# Side-chain chemistry at a minibinder interface with glutathione synthetase

A binder that covers both nonpolar side chains and exposed backbone must exclude water from the first without leaving the second short of hydrogen bonds. This was the problem posed by a site on the ATP-grasp domain of glutathione synthetase from Nitrosomonas europaea, where a hydrophobic helix face lay between loops and acidic side chains.

Target sequence: KLAITEFPRFTPPSLVTSQEQLILEFLAEHEDIILKPLDGMGGAGIFRIQNTDHNIGVIIETLTRYGTRTIMAQRFLPEIREGDKRILLIAGRPVDYALARIPKPGETRGNLAAGGTGVARPLSARDREIAEELGQILYARGLMLVGLDVIGNHLTEINVTSPTGMREISDQTGTNVAGLMIDALE

Starting minibinder: SLKKEIEEIMKEMRFTDEEFKKVFRKMSFLAKLGKAKGLSMEEMKEMFLKKVEKIAKEKEENQ

Predicted complex (target, then binder):
């Protein structure tokens, strides 16, 4: 998850720390934030907190393990209502459809693993800008298969260990991800 | 073509994301090995097809 800190031009305001005081200052500045672990998979352990919540201290203490575990805080992006988009990069080239994971009605968490609906949609111009720039950089580092998560106009995550969405995009669009893998050999 | 044959197997067998990742890892390995040994693109694609067929056979046997 730390990889997104290398791309501040595309990311929302973010803070990486284990210190409760810094998280509280970040919350005071942004009023509505997401706290998430750096090493989580599938979005487990993600909490949205607002500056008016009564249990802020317990959430911070739990996620940071009383200041011994570094986590990420990010500004909450209300555009999540329109979907958390998974963009796939193969050999530095974006697949032309993203998988938009749209939360169930009434759900405002940034993590869609627990019940969102995945709908394939063409990349927007902004999606393509982010994907093409990161694709060149990440492929040069030897990363052949990468998942990018984008909410609205902001990159929120780079997944290099276990990207998903290939099956759903293939099923919905006829885009053959295997063909793109083979084309990368040429 | 070998590309189309691979595509059809993976589509018809409905490969999961994990199976896609297995194929991709093998493909990355074979690309490096084939480049070092001077294999043609068709030879590399044939080796890739064999891996896809192996995964498809294992998938059928585990149903």
């Amino acid at each position: 998850k730390l990889a997104i800190t290398e791309f501040p031009r595309f990311t929302p305001p973010s803070l990486v720390t284990s210190q409760e005081q810094l998280i509280l200052e970040f919350l005071a500045e942004h009023e509505d934030i997401i706290l998430k672990p750096l090493d989580g998979m599938g979005g487990a352990g993600i909490f949205r907190i607002q500056n008016t919540d009564h249990n802020i201290g317990v959430i911070i203490e739990t996620l940071t393990r009383y200041g011994t575990r570094t986590i990420m805080a990010q500004r909450f992006l209300p555009e999540i209502r329109e979907g958390d988009k998974r963009i796939l990069l193969i050999a530095g080239r974006p697949v032309d459809y993203a998988l938009a994971r749209i939360p169930k009605p009434g759900e405002t968490r940034g993590n869609l693993a627990a019940g969102g609906t995945g709908v394939a949609r063409p990349l927007s111009a902004r999606d393509r800008e982010i994907a093409e720039e990161l694709g060149q950089i990440l492929y040069a580092r030897g990363l052949m298969l990468v998942g990018l998560d984008v909410i609205g106009n902001h990159l929120t995550e780079i997944n290099v260990t276990s990207p998903t969405g290939m099956r759903e995009i293939s099923d919905q669009t006829g885009t053959n991800v295997a063909g793109l893998m083979i084309d990368a050999l040429e | 073509s070998l590309k189309k044959e691979i595509e059809e197997i993976m589509k018809e067998m409905r490969f999961t994301d994990e199976e896609f990742k297995k194929v991709f890892r093998k493909m990355s390995f074979l690309a490096k090995l084939g480049k070092a040994k001077g294999l043609s693109m068709e030879e590399m694609k044939e080796m890739f097809l064999k891996k896809v067929e192996k995964i498809a056979k294992e998938k059928e046997e585990n149903q």

The binder had three helices and 63 residues; all residues numbered 90 or higher below belong to the target. Each mutant was made from the incumbent, the best design up to that point, and compared with it. All structures and binding effects were predicted by computation, and none was measured experimentally.

## 1. M10Y+S28P

In the starting binder, M10 on helix 1 lay against target A178, while S28 on helix 2 grazed M144. Predicted affinity fell with these swaps, and the starting design stayed. The mutant could not be placed reliably. Proline may have distorted helix 2, or tyrosine may have crowded A178.

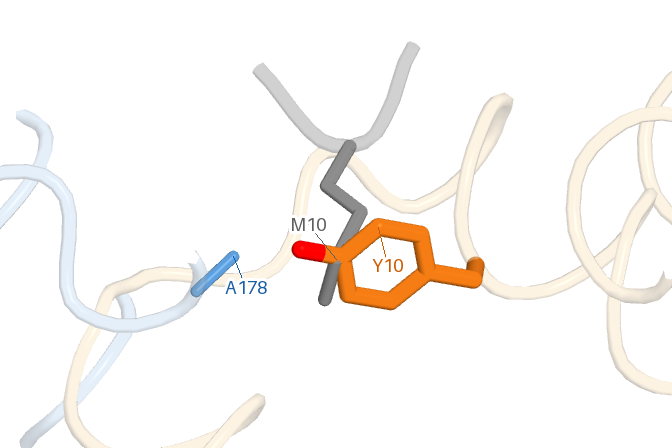
M10Y overlaid on the earlier pose near A178, with the old side chain gray, the new one orange and target residues blue. Only one of the repeated predictions is pictured each time, with dashes for its possible hydrogen bonds; the discussion ignores those that don't recur across predictions.

## 2. K21N

K21 on helix 2 contacted L145 and hydrogen-bonded to S162. Asparagine was favored by the calculation, and this mutant became the incumbent. N21 rested on S162 and hydrogen-bonded to the P163 backbone, while binder R25 gained a bond to S162 and F24 reached I90. The shorter amide probably suited this loop better.

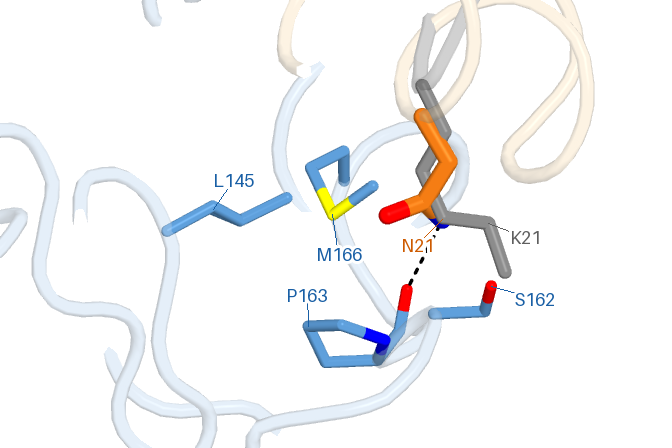
K21N beside target L145, S162, P163 and M166.

## 3. E7R+F24Y

E7 on helix 1 touched N176 and G179, and F24 on helix 2 sat among I90, M144, L145, V177 and M181. Predicted binding was greatly reduced, so neither swap was kept. With no dependable pose, the effect of the charge reversal could not be separated from that of a hydroxyl in nonpolar surroundings.

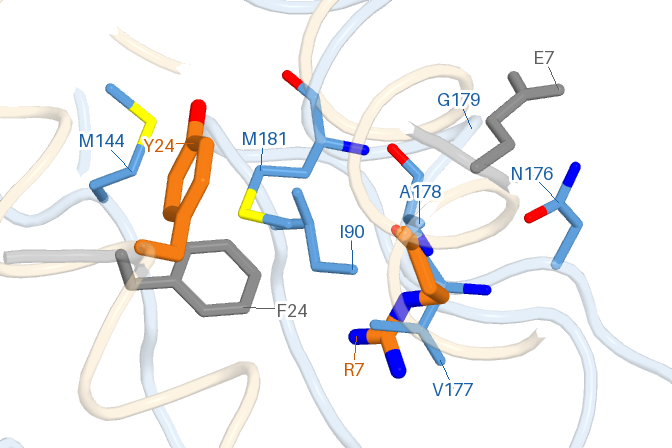
E7R+F24Y overlaid on the earlier pose near target I90, M144, N176, G179 and M181.

## 4. M10A+F24T

These swaps shortened M10, which contacted A178 and M181, and F24 in its hydrophobic pocket. The calculation strongly disfavored the pair, and the incumbent stood. The mutant's placement was uncertain, but a loss of buried nonpolar surface was a plausible cause.

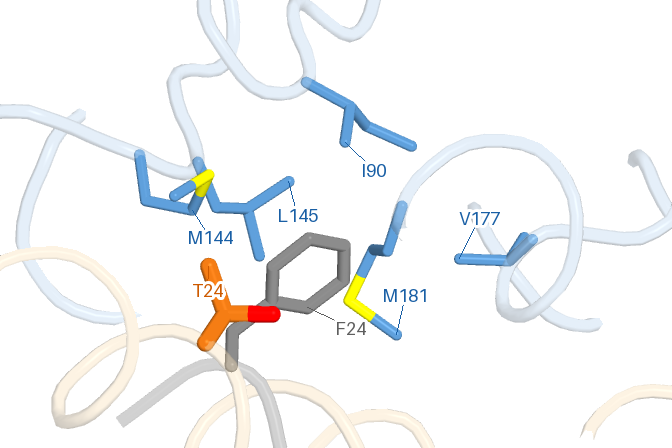
F24T among target I90, M144, L145, V177 and M181.

## 5. K3L+D17Y

K3 on helix 1 touched I182 and formed a salt bridge with D183. D17 on helix 2 hydrogen-bonded to the backbone of G165, M166 and R167. Predicted affinity fell sharply, and the mutant was discarded. No trustworthy pose emerged, though each swap removed a charged group that had probably helped position the binder.

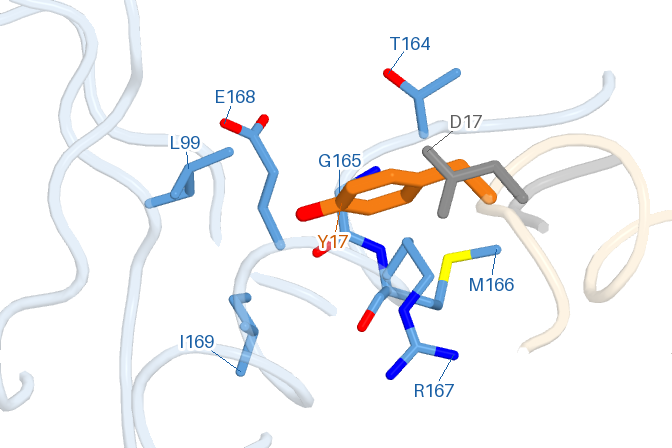
D17Y overlaid on the earlier pose near target L99 and T164 through I169.

## 6. D17E

This swap lengthened the backbone-binding D17 by one methylene while preserving its charge. It was predicted to destabilize the complex severely and was rejected. New contacts could not be assigned. Charge alone was evidently insufficient, suggesting that aspartate's reach matched the backbone amides at the start of the target helix.

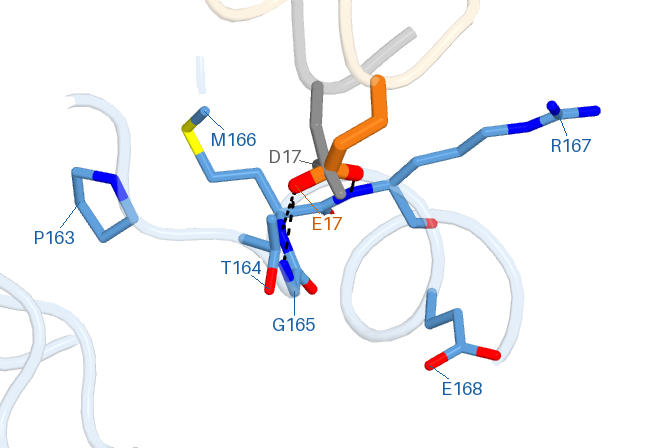
D17E beside target P163 through E168.

## 7. R14K+A31K

R14, in the loop after helix 1, paired with D171 but lay against the like-charged R167; A31 on helix 2 had no persistent contact. Predicted binding improved, and both swaps were carried forward. K14 only brushed R167, while K31 contacted M144 and L185 and hydrogen-bonded to the A184 backbone. Eased repulsion, the added contacts or both could have been responsible.

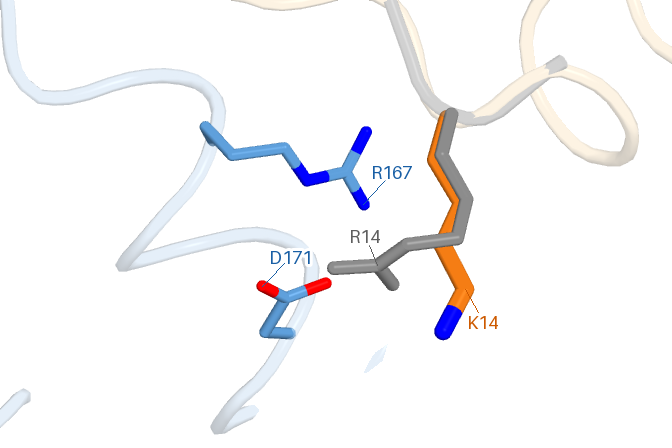
R14K near target R167 and D171.

## 8. K14N+K31L

Both new lysines were replaced: K14 at the edge of R167, and K31 against M144, A184 and L185. Predicted affinity dropped steeply, so the lysines stayed. N14 hydrogen-bonded to R167, but L31 merely skimmed Y139, M144 and L185. Losing the bond to A184 may have mattered, although neither swap was tested alone.

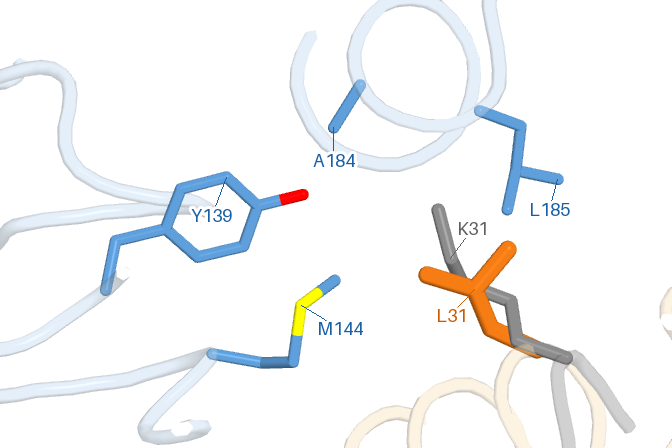
K31L near target Y139, M144, A184 and L185.

## 9. K14G+F48L

K14 made marginal contact with R167, and F48 on helix 3 lay on M181. This mutant was heavily disfavored by the calculation and set aside. Its binding mode was unresolved. Glycine might have loosened the loop, or leucine might have altered the packing of helix 3.

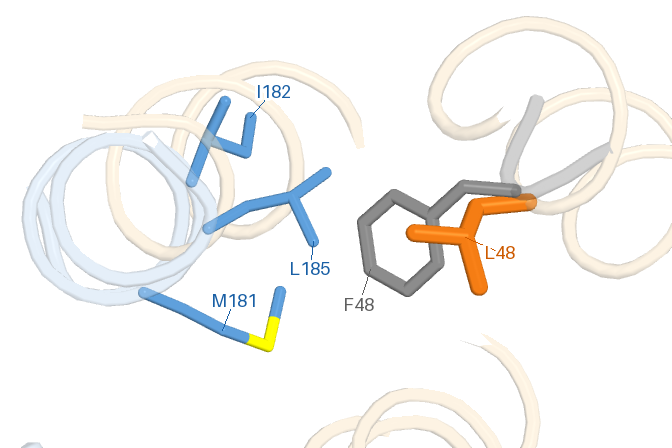
F48L overlaid on the earlier pose near target M181, I182 and L185.

## 10. K3V

Valine replaced the lysine that touched I182 and paired with D183. A large fall in predicted affinity left the incumbent in place. V3 still met I182, but the salt bridge was gone, as was the contact between binder E7 and A178. The lost charge, perhaps with valine's low helix propensity, was the likely cause.

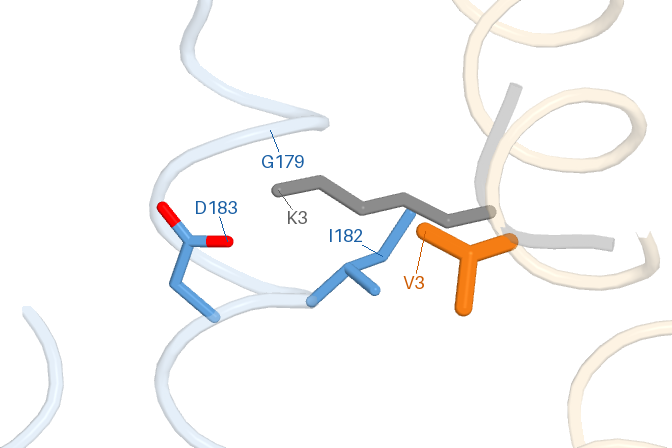
K3V beside target G179, I182 and D183.

## 11. F48L

The swap of F48, which rested on M181, was next made alone. Predicted affinity rose, giving a new incumbent. L48 made only glancing contact with M181, I182 and L185, which did not explain the gain. The result implicated K14G, alone or in combination, in the loss predicted for mutant 9.

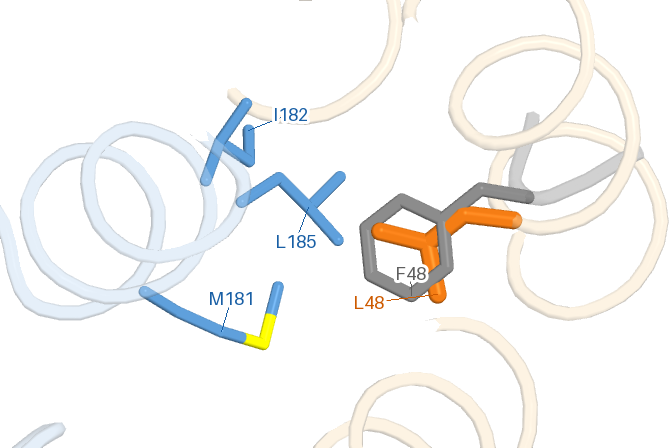
F48L beside target M181, I182 and L185.

## 12. K45M

K45 on helix 3 formed a salt bridge with E186. With methionine there, predicted binding was essentially unchanged, and K45 was retained. M45 leaned on I182 and L185, so nonpolar contact apparently offset the lost ion pair.

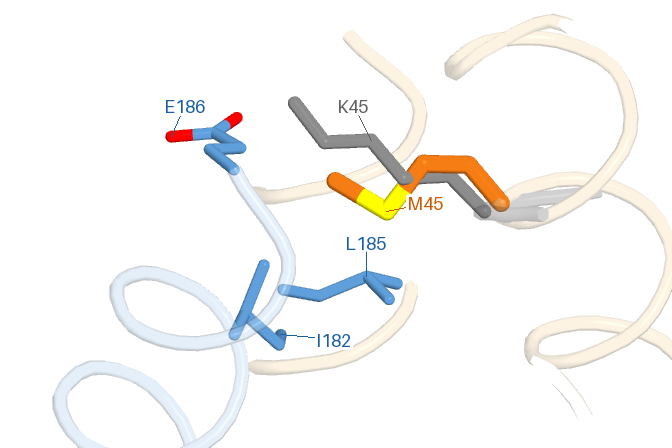
K45M near target I182, L185 and E186.

## 13. V23I+L48Y

V23 on helix 2 contacted M181, and L48 lay at the fringe of the same target helix. The calculation disfavored these swaps, and both were dropped. I23 had no lasting contact, whereas Y48 met L185 and hydrogen-bonded to its backbone. Binder F24, M27 and M41 lost contact with V177, M144 and L185, respectively, suggesting that the added bulk disturbed neighboring packing.

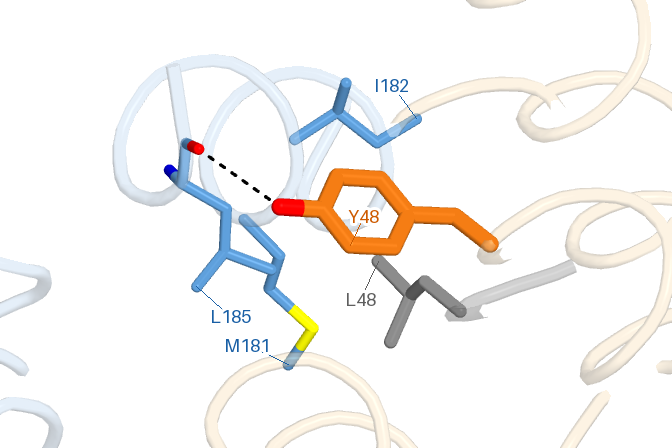
L48Y beside target M181, I182 and L185.

## 14. K3R+K26F

K3 engaged I182 and D183, while K26 on helix 2 had no regular partner on the target. The pair of swaps was predicted to stabilize the complex and was adopted. R3 kept the lysine's contacts, adding a salt bridge to E186 and a hydrogen bond to the G179 backbone. F26 remained unengaged, making arginine's broader bonding the likelier, though unproven, explanation.

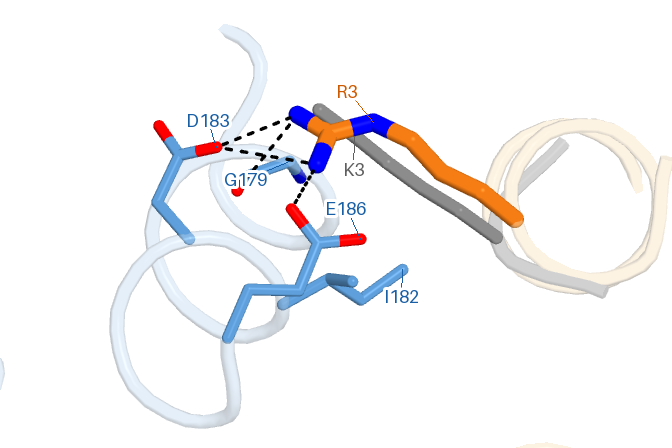
K3R beside target G179, I182, D183 and E186.

## 15. R3K+F24Y

R3 bridged D183 and E186, and F24 contacted I90, L145, V177 and M181. Predicted affinity held about level, and the incumbent was kept. K3 retained only the D183 salt bridge, while Y24 touched M144 and L145 and hydrogen-bonded to the M144 backbone. That bond may have compensated for burying the hydroxyl. Tyrosine's tolerance here cast suspicion on E7R in mutant 3, although the backgrounds differed.

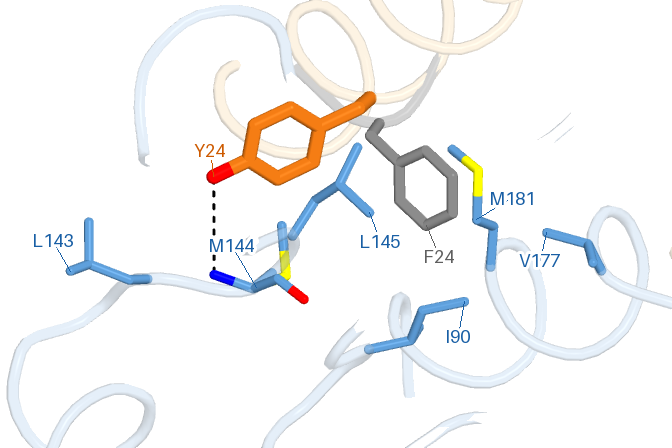
F24Y among target I90, M144, L145, V177 and M181.

## 16. M27Y

M27 on helix 2 lay across M144, M181 and L185. Tyrosine reduced predicted binding and was not retained. Y27 kept those partners and hydrogen-bonded to the backbone of M181 and L185, but binder K31 lost its bond to A184 and M10 lost M181. The rigid ring seemingly cost its neighbors more than it contributed.

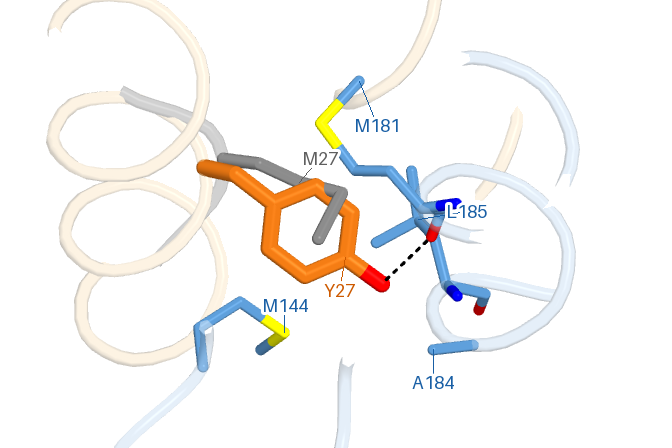
M27Y near target M144, M181, A184 and L185.

## 17. I6R+D17Y

I6 on helix 1 rested against I182, and D17 held the backbone from G165 to R167. Predicted binding was much reduced, and the incumbent remained. No pose was reliable. The loss agreed with the other D17 replacements, although a charge beside I182 could also have contributed.

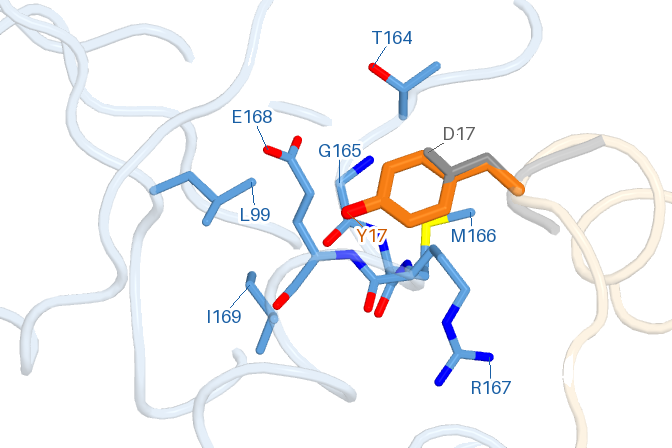
D17Y overlaid on the earlier pose beside target T164, G165, M166 and R167.

## 18. N21R+V23M

N21 touched S162 and hydrogen-bonded to the P163 backbone, while V23 contacted M181. The calculation showed no clear preference, so neither swap was adopted. R21 preserved the backbone bond and M23 still met M181, although binder R25 lost its bond to S162. The longer side chains appeared to fill much the same roles.

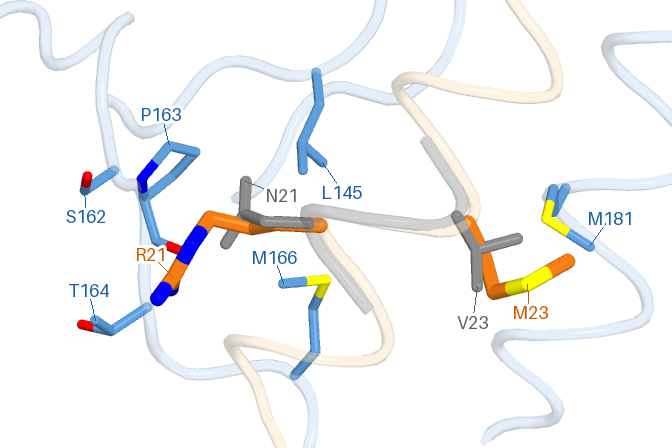
N21R+V23M near target L145, S162, P163 and M181.

## What the predictions favored at this site

The best design was mutant 14, which carried K3R+R14K+K21N+K26F+A31K+F48L. Its predicted binding was far better than that of the starting design, and its interface was modelled with confidence.

Final sequence: SLRKEIEEIMKEMKFTDEEFNKVFRFMSFLKKLGKAKGLSMEEMKEMLLKKVEKIAKEKEENQ

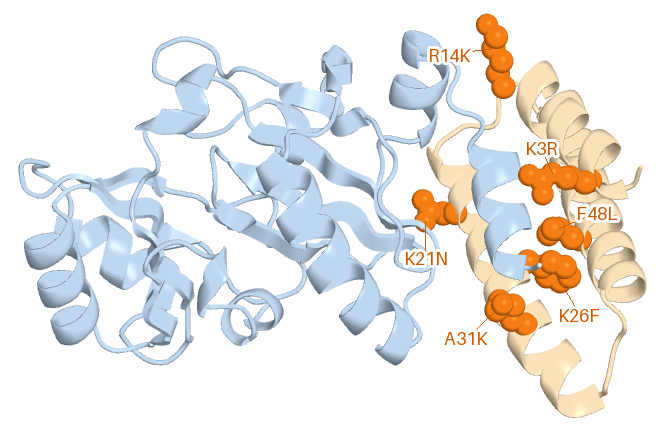
The final complex, with the target pale blue, the binder pale orange and side chains differing from the start as orange spheres.

The predictions favored a hydrophobic center bordered by well-placed polar groups. Binder I6, M10, F20, V23, F24 and M27 covered the nonpolar surface around target M181. Position 24 appeared to suit an aromatic ring, position 27 preferred methionine to tyrosine, and position 48 preferred leucine to phenylalanine.

At the border, the calculation favored aspartate at position 17 against the backbone of G165 to R167, where even glutamate was costly. It also favored a positive residue at 3 facing D183, and asparagine over lysine at 21, where arginine could also reach the P163 backbone. Lysines at 14 and 31 were supported as a pair, while position 45 accepted either lysine or methionine. On these predictions, the changes to avoid were replacing D17, removing the charge at 3, shrinking M10 and F24 together, and adding bulk that gained hydrogen bonds at the expense of neighboring contacts.